Minibinder variants against a polymerase beta nucleotidyltransferase domain

The surface covered by this minibinder combines nonpolar side chains from helices and strands with a group of acidic residues. It belongs to a polymerase beta nucleotidyltransferase domain-containing protein from unclassified candidate division NC10, and the sequence here may be a single domain of that protein.

Target sequence: MPDRKPWTLDEIRERLAPHLKAAGARRAIIFGSYARGEADAWSDLDLVIIADTSLPFPERFKSFRGVFEAYRRAMEILVYTPDEFSHMIEAENPFIEQVLKDGVTIYEG

Starting binder, 81 residues: QNYSPEAREFLRLLRARDFDGALELIERVVERAAASGSPRPRAFARMYRALEGFPGYPQSVFHLAKANRREVLSIIAELEQ

Modelled complex:
Amino acid sequence: MPDRKPWTLDEIRERLAPHLKAAGARRAIIFGSYARGEADAWSDLDLVIIADTSLPFPERFKSFRGVFEAYRRAMEILVYTPDEFSHMIEAENPFIEQVLKDGVTIYEG
Amino acid sequence: QNYSPEAREFLRLLRARDFDGALELIERVVERAAASGSPRPRAFARMYRALEGFPGYPQSVFHLAKANRREVLSIIAELEQ
């Protein structure tokens, strides 16, 4: 069911920050339509999180269940370790390059 | 509205959050783009293929395409003429 309006970036920062902190995020970066100011009521919130974790990549989002529950709208979370993030930047990984080019940091611990 | 059947399917798969279907479609577009005689589709394909070997693959293909939805639609149109 569509909500009234997308959250603003300020609302996202204010409302999600306590949950990102509680879950141990070092950094959280919005990318995609929200980062470009193109979001509508149907747009997913696309989030890259940098955090320490030993979980396999597909399971890492489970550590951030509180963020999903706080947002309560369509959200995608991708979690990278600091070392993975640094390595992908050094290797000029095109996905991470796009995140850095267009992304908006909403949390930094 | 003026999109080809493949472009409309791409958008439908994104709206439905059909990750597996969208990944299959995007990979087919990448494969055709890689075989193109034109430099722009080939550059598009190289970008997507470079995601292999990094964490988050193959899901990163979907996320890059979703974040660059307009570019994907443009490539589909170019590949069709």

All structures and binding outcomes here are computed predictions, with no measurements behind them. A script picks the replacements, and each variant is made from the best design so far, called the incumbent.

In the starting model, helix 3 of the binder lies against target Pro94 and Phe95, and the following loop reaches target Phe57, Tyr80 and the helix bearing Met88. Binder helix 4 covers target Phe31, Leu78 and Phe95, while binder Arg17 and Lys66 pair with acidic side chains.

The variant M47K+F54Y moves predicted binding upward. In binder helix 3, Lys47 rests on target Pro94 as methionine did, presumably through the hydrocarbon part of its side chain. In the loop, binder Tyr54 keeps the old phenylalanine's contacts with target Met88 and Ala91 but loses His87. These contacts do not explain the gain, and neither replacement can be credited alone. Both are carried forward.

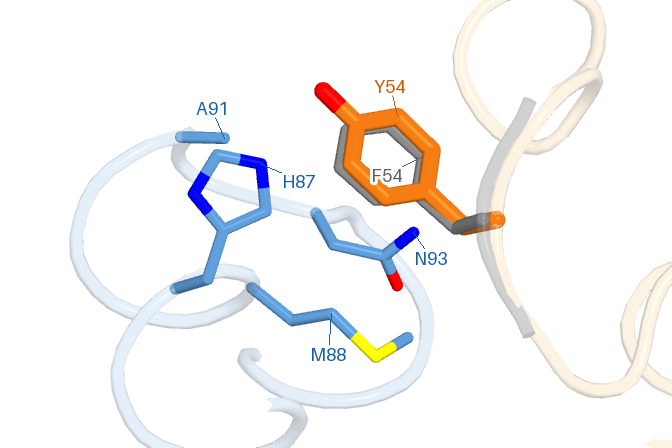
F54Y near target His87, Met88, Ala91 and Asn93, with the old side chain in gray, the new one in orange and target residues in blue. Throughout, dashed lines are the polar contacts of just the one model drawn; some don't hold up in repeat predictions, and the text doesn't count them.

Next to the incumbent, the K47F+P55K variant is predicted to bind far worse. Binder Lys47 had met target Pro94, and binder Pro55 had nestled against target Phe57, Tyr80 and Glu84, with a backbone hydrogen bond to Tyr80. The variant has no reliable placement, so its contacts are unknown. Trading a rigid proline for a flexible, charged lysine may loosen the loop, though the new ring at 47 could also be responsible. The incumbent stays.

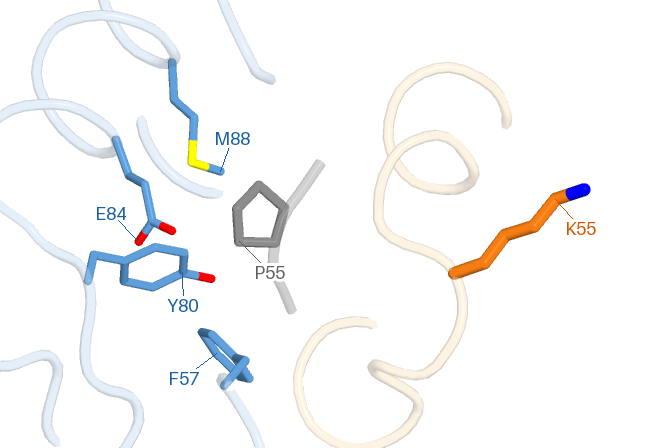
P55K, with the variant laid onto the earlier design's pose, near target Phe57, Tyr80, Glu84 and Met88.

Following P55V+S60W, the binder is expected to hold the target much less tightly. The replacements remove the same loop proline and put the largest side chain in helix 4, where binder Ser60 had sat against target Phe95. No dependable complex emerges. Tryptophan may be too big for a space that fits serine, or valine may reshape the loop. Neither is kept.

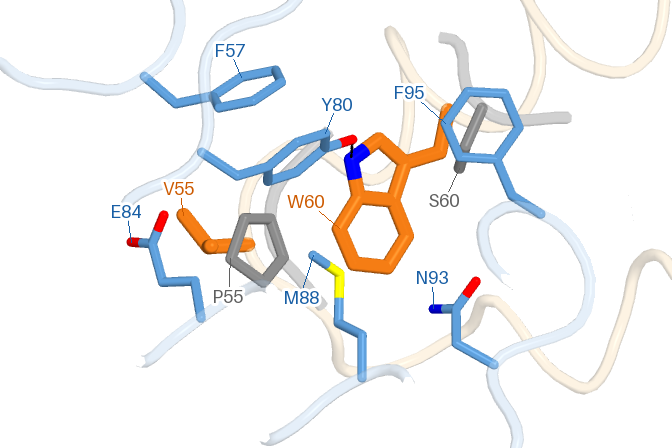
S60W and P55V with target Phe57, Tyr80, Glu84, Met88, Asn93 and Phe95.

Modelled binding with R17S+R69E holds at about the same level. Binder Arg17, in a loop, had formed a salt bridge with target Asp44, and Ser17 makes a hydrogen bond there instead. In helix 4, binder Arg69 had paired with target Glu38 while lying close to the like charge of target Arg36; Glu69 makes no lasting contact. Losing attraction and repulsion together may roughly balance out. The incumbent is unchanged.

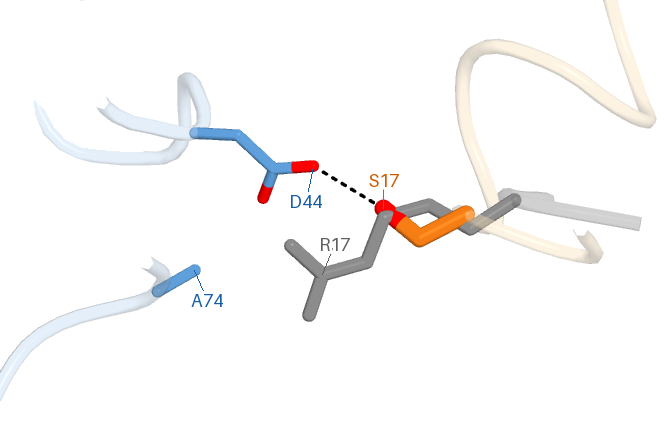
R17S beside target Asp44 and Ala74.

With P41A+N68G in place, predicted binding rises sharply. Binder position 41, in helix 3, has no steady contact with the target as either residue, and Gly68 in helix 4 gives up the asparagine's hydrogen bond to target Gln98. Elsewhere, binder Arg17 gains a salt bridge to target Asp46, binder Gln59 settles on target Leu78, and binder His63 gains a hydrogen bond to target Glu76. Binder Tyr54, Leu64 and Lys66 lose contacts with target Ala91, Gln98 and Asp44, respectively.

One reading is that the binder seats itself a little differently. Alanine generally suits a helix better than proline, and releasing target Gln98 might let helix 4 shift, but these effects cannot be separated. This variant becomes the incumbent.

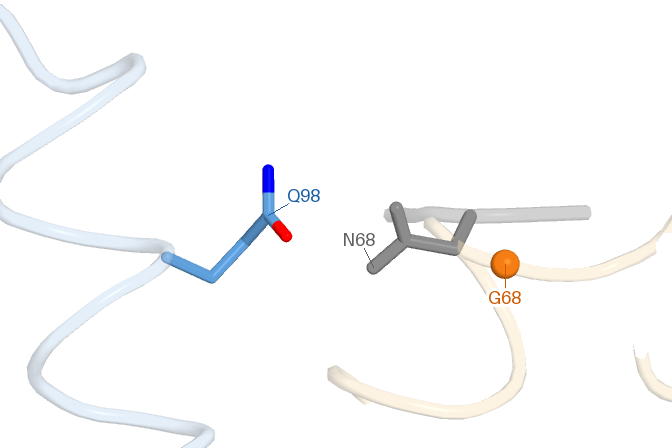
N68G beside target Gln98.

For L51G+L64F, the direction of predicted binding is steeply downward. Binder Leu51 in helix 3 had covered target Pro94 and Phe95, and binder Leu64 in helix 4 had also met Pro94. The variant cannot be positioned with confidence. Glycine removes a nonpolar side chain and tends to weaken helices, while phenylalanine may crowd the same patch, so either could be at fault. Both leucines stay.

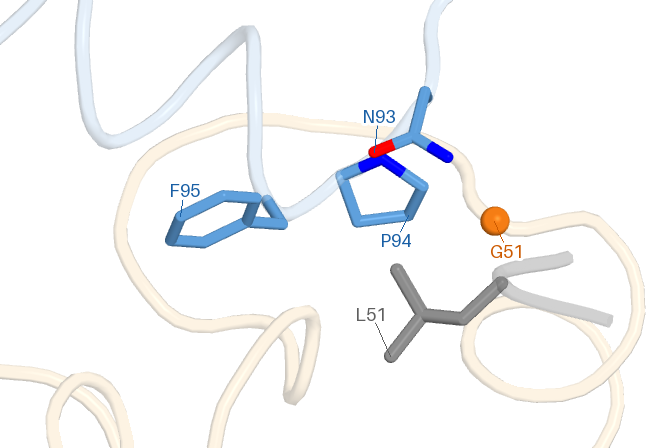
L51G, with the variant superimposed on the earlier design's pose, near target Asn93, Pro94 and Phe95.

Compared with the incumbent, the L23A+Y54F variant is predicted to bind about equally well. Binder position 23, in helix 2, makes no stable target contact before or after. Binder Phe54 keeps the tyrosine's contact with target Met88 and adds Ala91. This suggests that the ring does the packing and the hydroxyl is dispensable. The variant is not adopted.

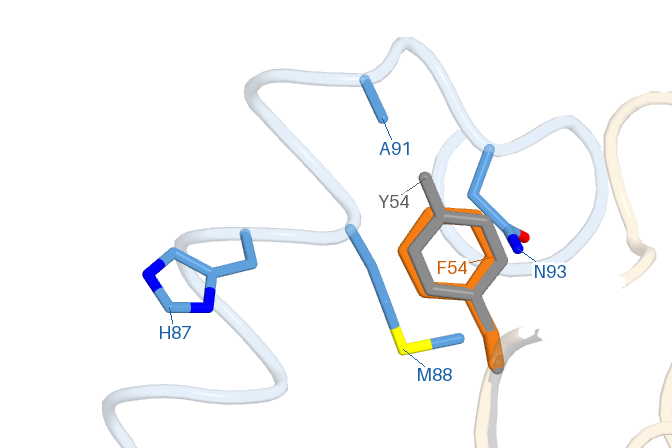
Y54F with target His87, Met88, Ala91 and Asn93.

After R17W+L51V, the binder is expected to bind much less tightly. Binder Trp17 lies against target Asp44 and Glu76 but cannot reproduce the arginine's salt bridges to Asp44, Asp46 and Glu76. Binder Val51 still reaches target Pro94 and Phe95. Elsewhere, binder Tyr54 picks up target Ala91, and binder Gln59 leaves target Leu78. A bulky neutral ring seems a poor partner for an acidic cluster, but the shorter valine may also pack less snugly. Both replacements are dropped.

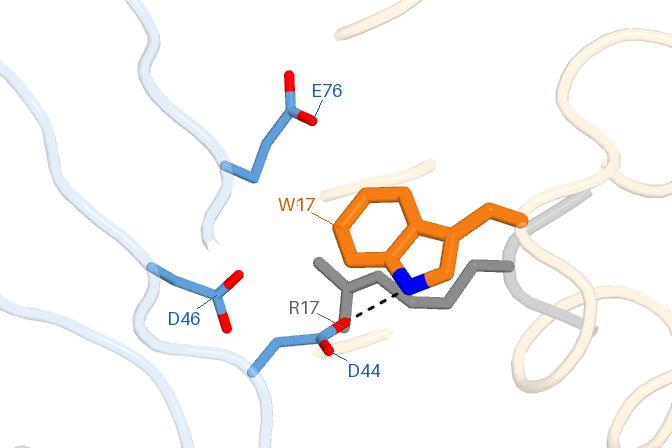
R17W with target Asp44, Asp46 and Glu76.

Computed binding with L51V+P55V worsens greatly. This time binder Val51 retains target Pro94 but loses Phe95. Binder Val55 keeps the proline's contacts with target Phe57 and Glu84 and adds Tyr80. Binder Gln59 also gains target Phe57, and binder Lys66 regains its salt bridge to target Asp44. The added contacts apparently fail to make up for the reach of leucine, the rigidity of proline, or both. The incumbent stands.

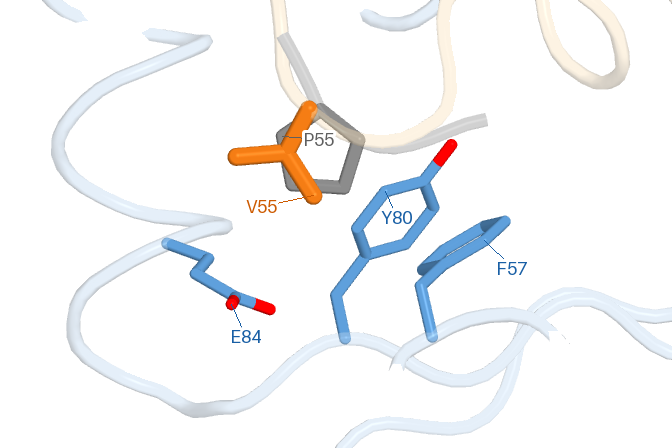
P55V with target Phe57, Tyr80 and Glu84.

With Y54R+L64K in place, predicted binding falls a long way. Binder Tyr54 had leaned on target Met88, and binder Leu64 on target Pro94. No trustworthy bound arrangement is found for the variant. Both replacements put a positive charge opposite a nonpolar partner, and the cost of stripping water from those charges is a plausible cause. Neither goes forward.

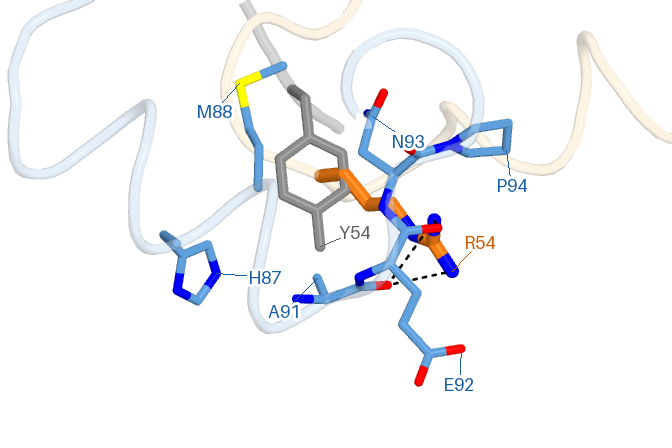
Y54R near target His87, Met88, Ala91, Glu92, Asn93 and Pro94.

The pair R17N+H63Y moves predicted binding downward. Binder Asn17 offers a hydrogen bond to target Asp44 in place of the arginine's salt bridges. In helix 4, binder Tyr63 preserves the histidine's contacts with target Phe31 and Phe95 and its hydrogen bond to Glu76, and adds packing against Glu76 and Leu78. Binder Gln59 loses target Leu78, while binder Tyr54, Leu64 and Lys66 recover target Ala91, Gln98 and Asp44, respectively. The lost charge may matter, although serine at 17 was tolerated in an earlier pairing, so the larger ring at 63 is also a candidate. The incumbent is retained.

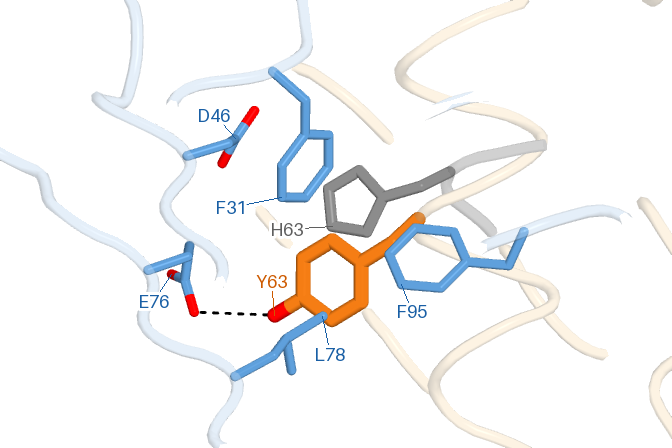
H63Y among target Phe31, Asp46, Glu76, Leu78 and Phe95.

Against the incumbent, the A50F+G56W variant is modelled as binding far worse. Binder Ala50 in helix 3 had fitted against target Pro94, and binder Gly56 in the loop had only grazed target Phe57. With large rings at both sites, the binder's position on the target becomes uncertain. There may be too little room, or the loop may need the backbone freedom of glycine. The small residues remain.

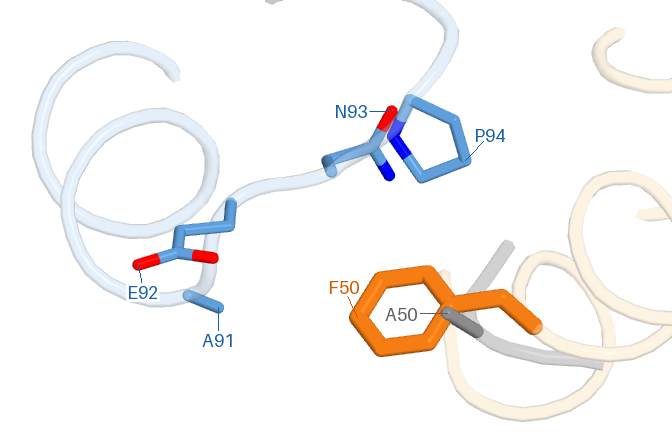
A50F near target Ala91, Glu92, Asn93 and Pro94.

Following Q59V+H63Y, the binder is expected to grip the target much more weakly. In helix 4, binder Val59 only brushes target Leu78, where glutamine had packed. Binder Tyr63 again contacts target Phe31, Glu76, Leu78 and Phe95 and keeps the hydrogen bond to Glu76. Binder Tyr54 gains target Ala91 and binder Leu64 gains target Phe95 and Gln98, but binder Arg17 loses its salt bridge to target Asp46. Valine is shorter than glutamine and less suited to a helix, which may compound any cost of the tyrosine. The variant is set aside.

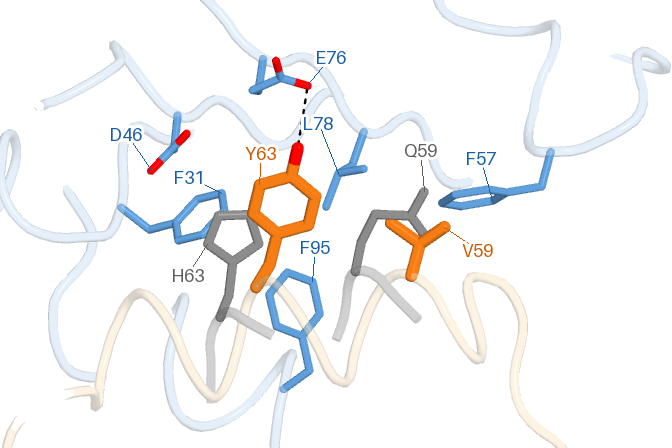
H63Y and Q59V with target Phe31, Asp46, Phe57, Glu76, Leu78 and Phe95.

Predicted binding with Y54F+Q59H worsens sharply. Binder Phe54 extends from target Met88 to Ala91 and Asn93, while binder His59 has no persistent contact, leaving target Leu78 to binder His63. Binder Leu64 and Lys66 regain target Gln98 and Asp44, respectively, and binder Arg17 again loses target Asp46. Because Y54F made little difference alongside L23A, suspicion leans toward position 59, although Q59H is not tested alone. The incumbent carries on.

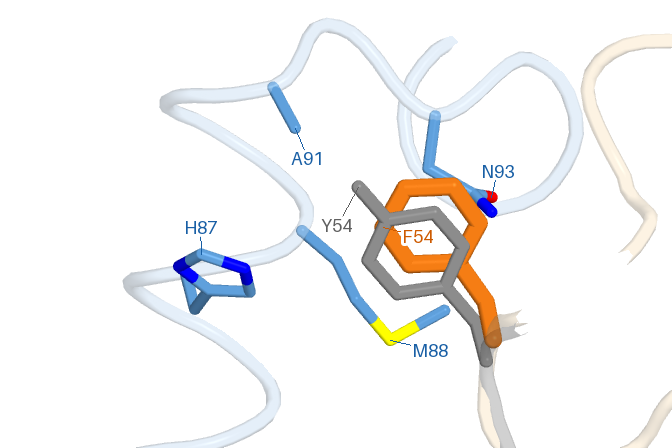
Y54F beside target His87, Met88, Ala91 and Asn93.

With A7G+K47R in place, computed binding falls steeply. Binder position 7, in helix 1, has no steady target contact in either form. Binder Arg47 only skims target Pro94 and Gln98, whereas lysine had rested on Pro94. The binder also loses the Arg17 salt bridge to target Asp46, the His63 hydrogen bond to target Glu76 and the Leu64 contact with target Pro94. Its Tyr54, Leu64 and Lys66 regain target Ala91, Gln98 and Asp44, respectively. This reverses much of the rearrangement seen with P41A+N68G, perhaps because glycine loosens the fold or arginine alters the seating. Neither replacement is kept.

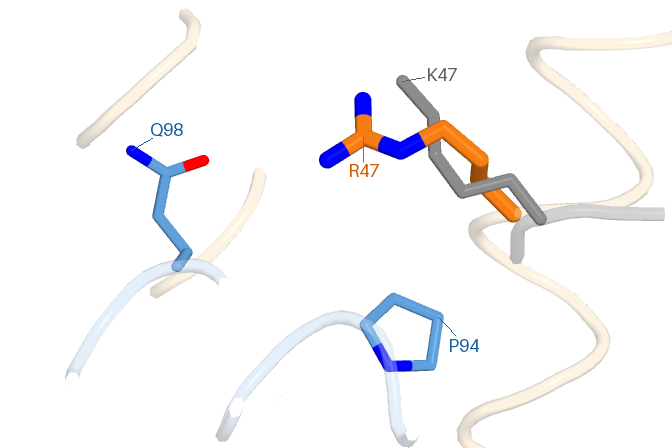
K47R beside target Pro94 and Gln98.

For F19Y+Y54F, predicted binding shows no clear movement. In helix 2, binder Tyr19 lies against target Glu76 as phenylalanine did and adds a hydrogen bond to it. Binder Phe54 touches target His87 and Ala91 as well as Met88. The new hydrogen bond may merely replace one to water, and the two aromatic residues at 54 again look interchangeable. The incumbent stays.

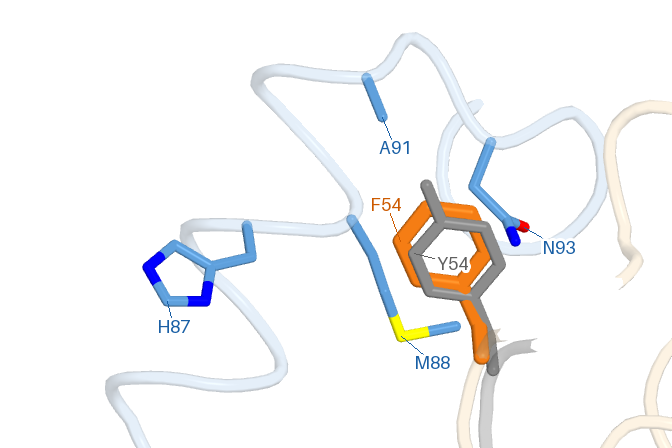
Y54F alongside target His87, Met88, Ala91 and Asn93.

The best design overall carries P41A+M47K+F54Y+N68G. It is predicted to bind far better than the starting binder, and its interface is modelled with confidence.

Final binder: QNYSPEAREFLRLLRARDFDGALELIERVVERAAASGSPRARAFARKYRALEGYPGYPQSVFHLAKAGRREVLSIIAELEQ

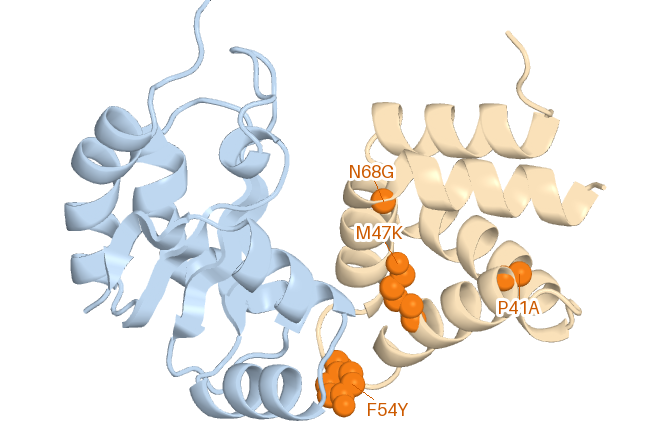
The whole final complex, with the target in pale blue, the binder in pale orange and the side chains that differ from the start as orange spheres.

The predictions favor a binder that fits closely around target Pro94 and Phe95, using Leu51 and Leu64, the small Ala50 and Ser60, and Lys47. In the binder's loop, they favor either tyrosine or phenylalanine at 54 against target Met88, followed by Pro55 against target Phe57 and Glu84, and then Gly56. Since the replacements all come in pairs, these preferences for single positions are inferences.

Toward the acidic part of the surface, the favored arrangement has binder Gln59 on target Leu78, and binder His63 against target Phe31 and Phe95 with a hydrogen bond to Glu76. Either phenylalanine or tyrosine appears to serve at binder position 19. Binder Arg17 pairs with target Asp44, Asp46 and Glu76, although a small polar residue there is tolerated in one setting. Binder Ala41 and Gly68 are favored together even though neither holds a steady contact with the target.

The predictions argue against charges at binder positions 54 and 64, shorter side chains at 51, large rings at 50, 56 and 60, and the tested departures from Pro55, Gln59 and His63. Even a mild-looking pair such as A7G+K47R can be costly. Added contacts alone are a poor guide on this surface, since several variants gain them and still have much weaker predicted binding.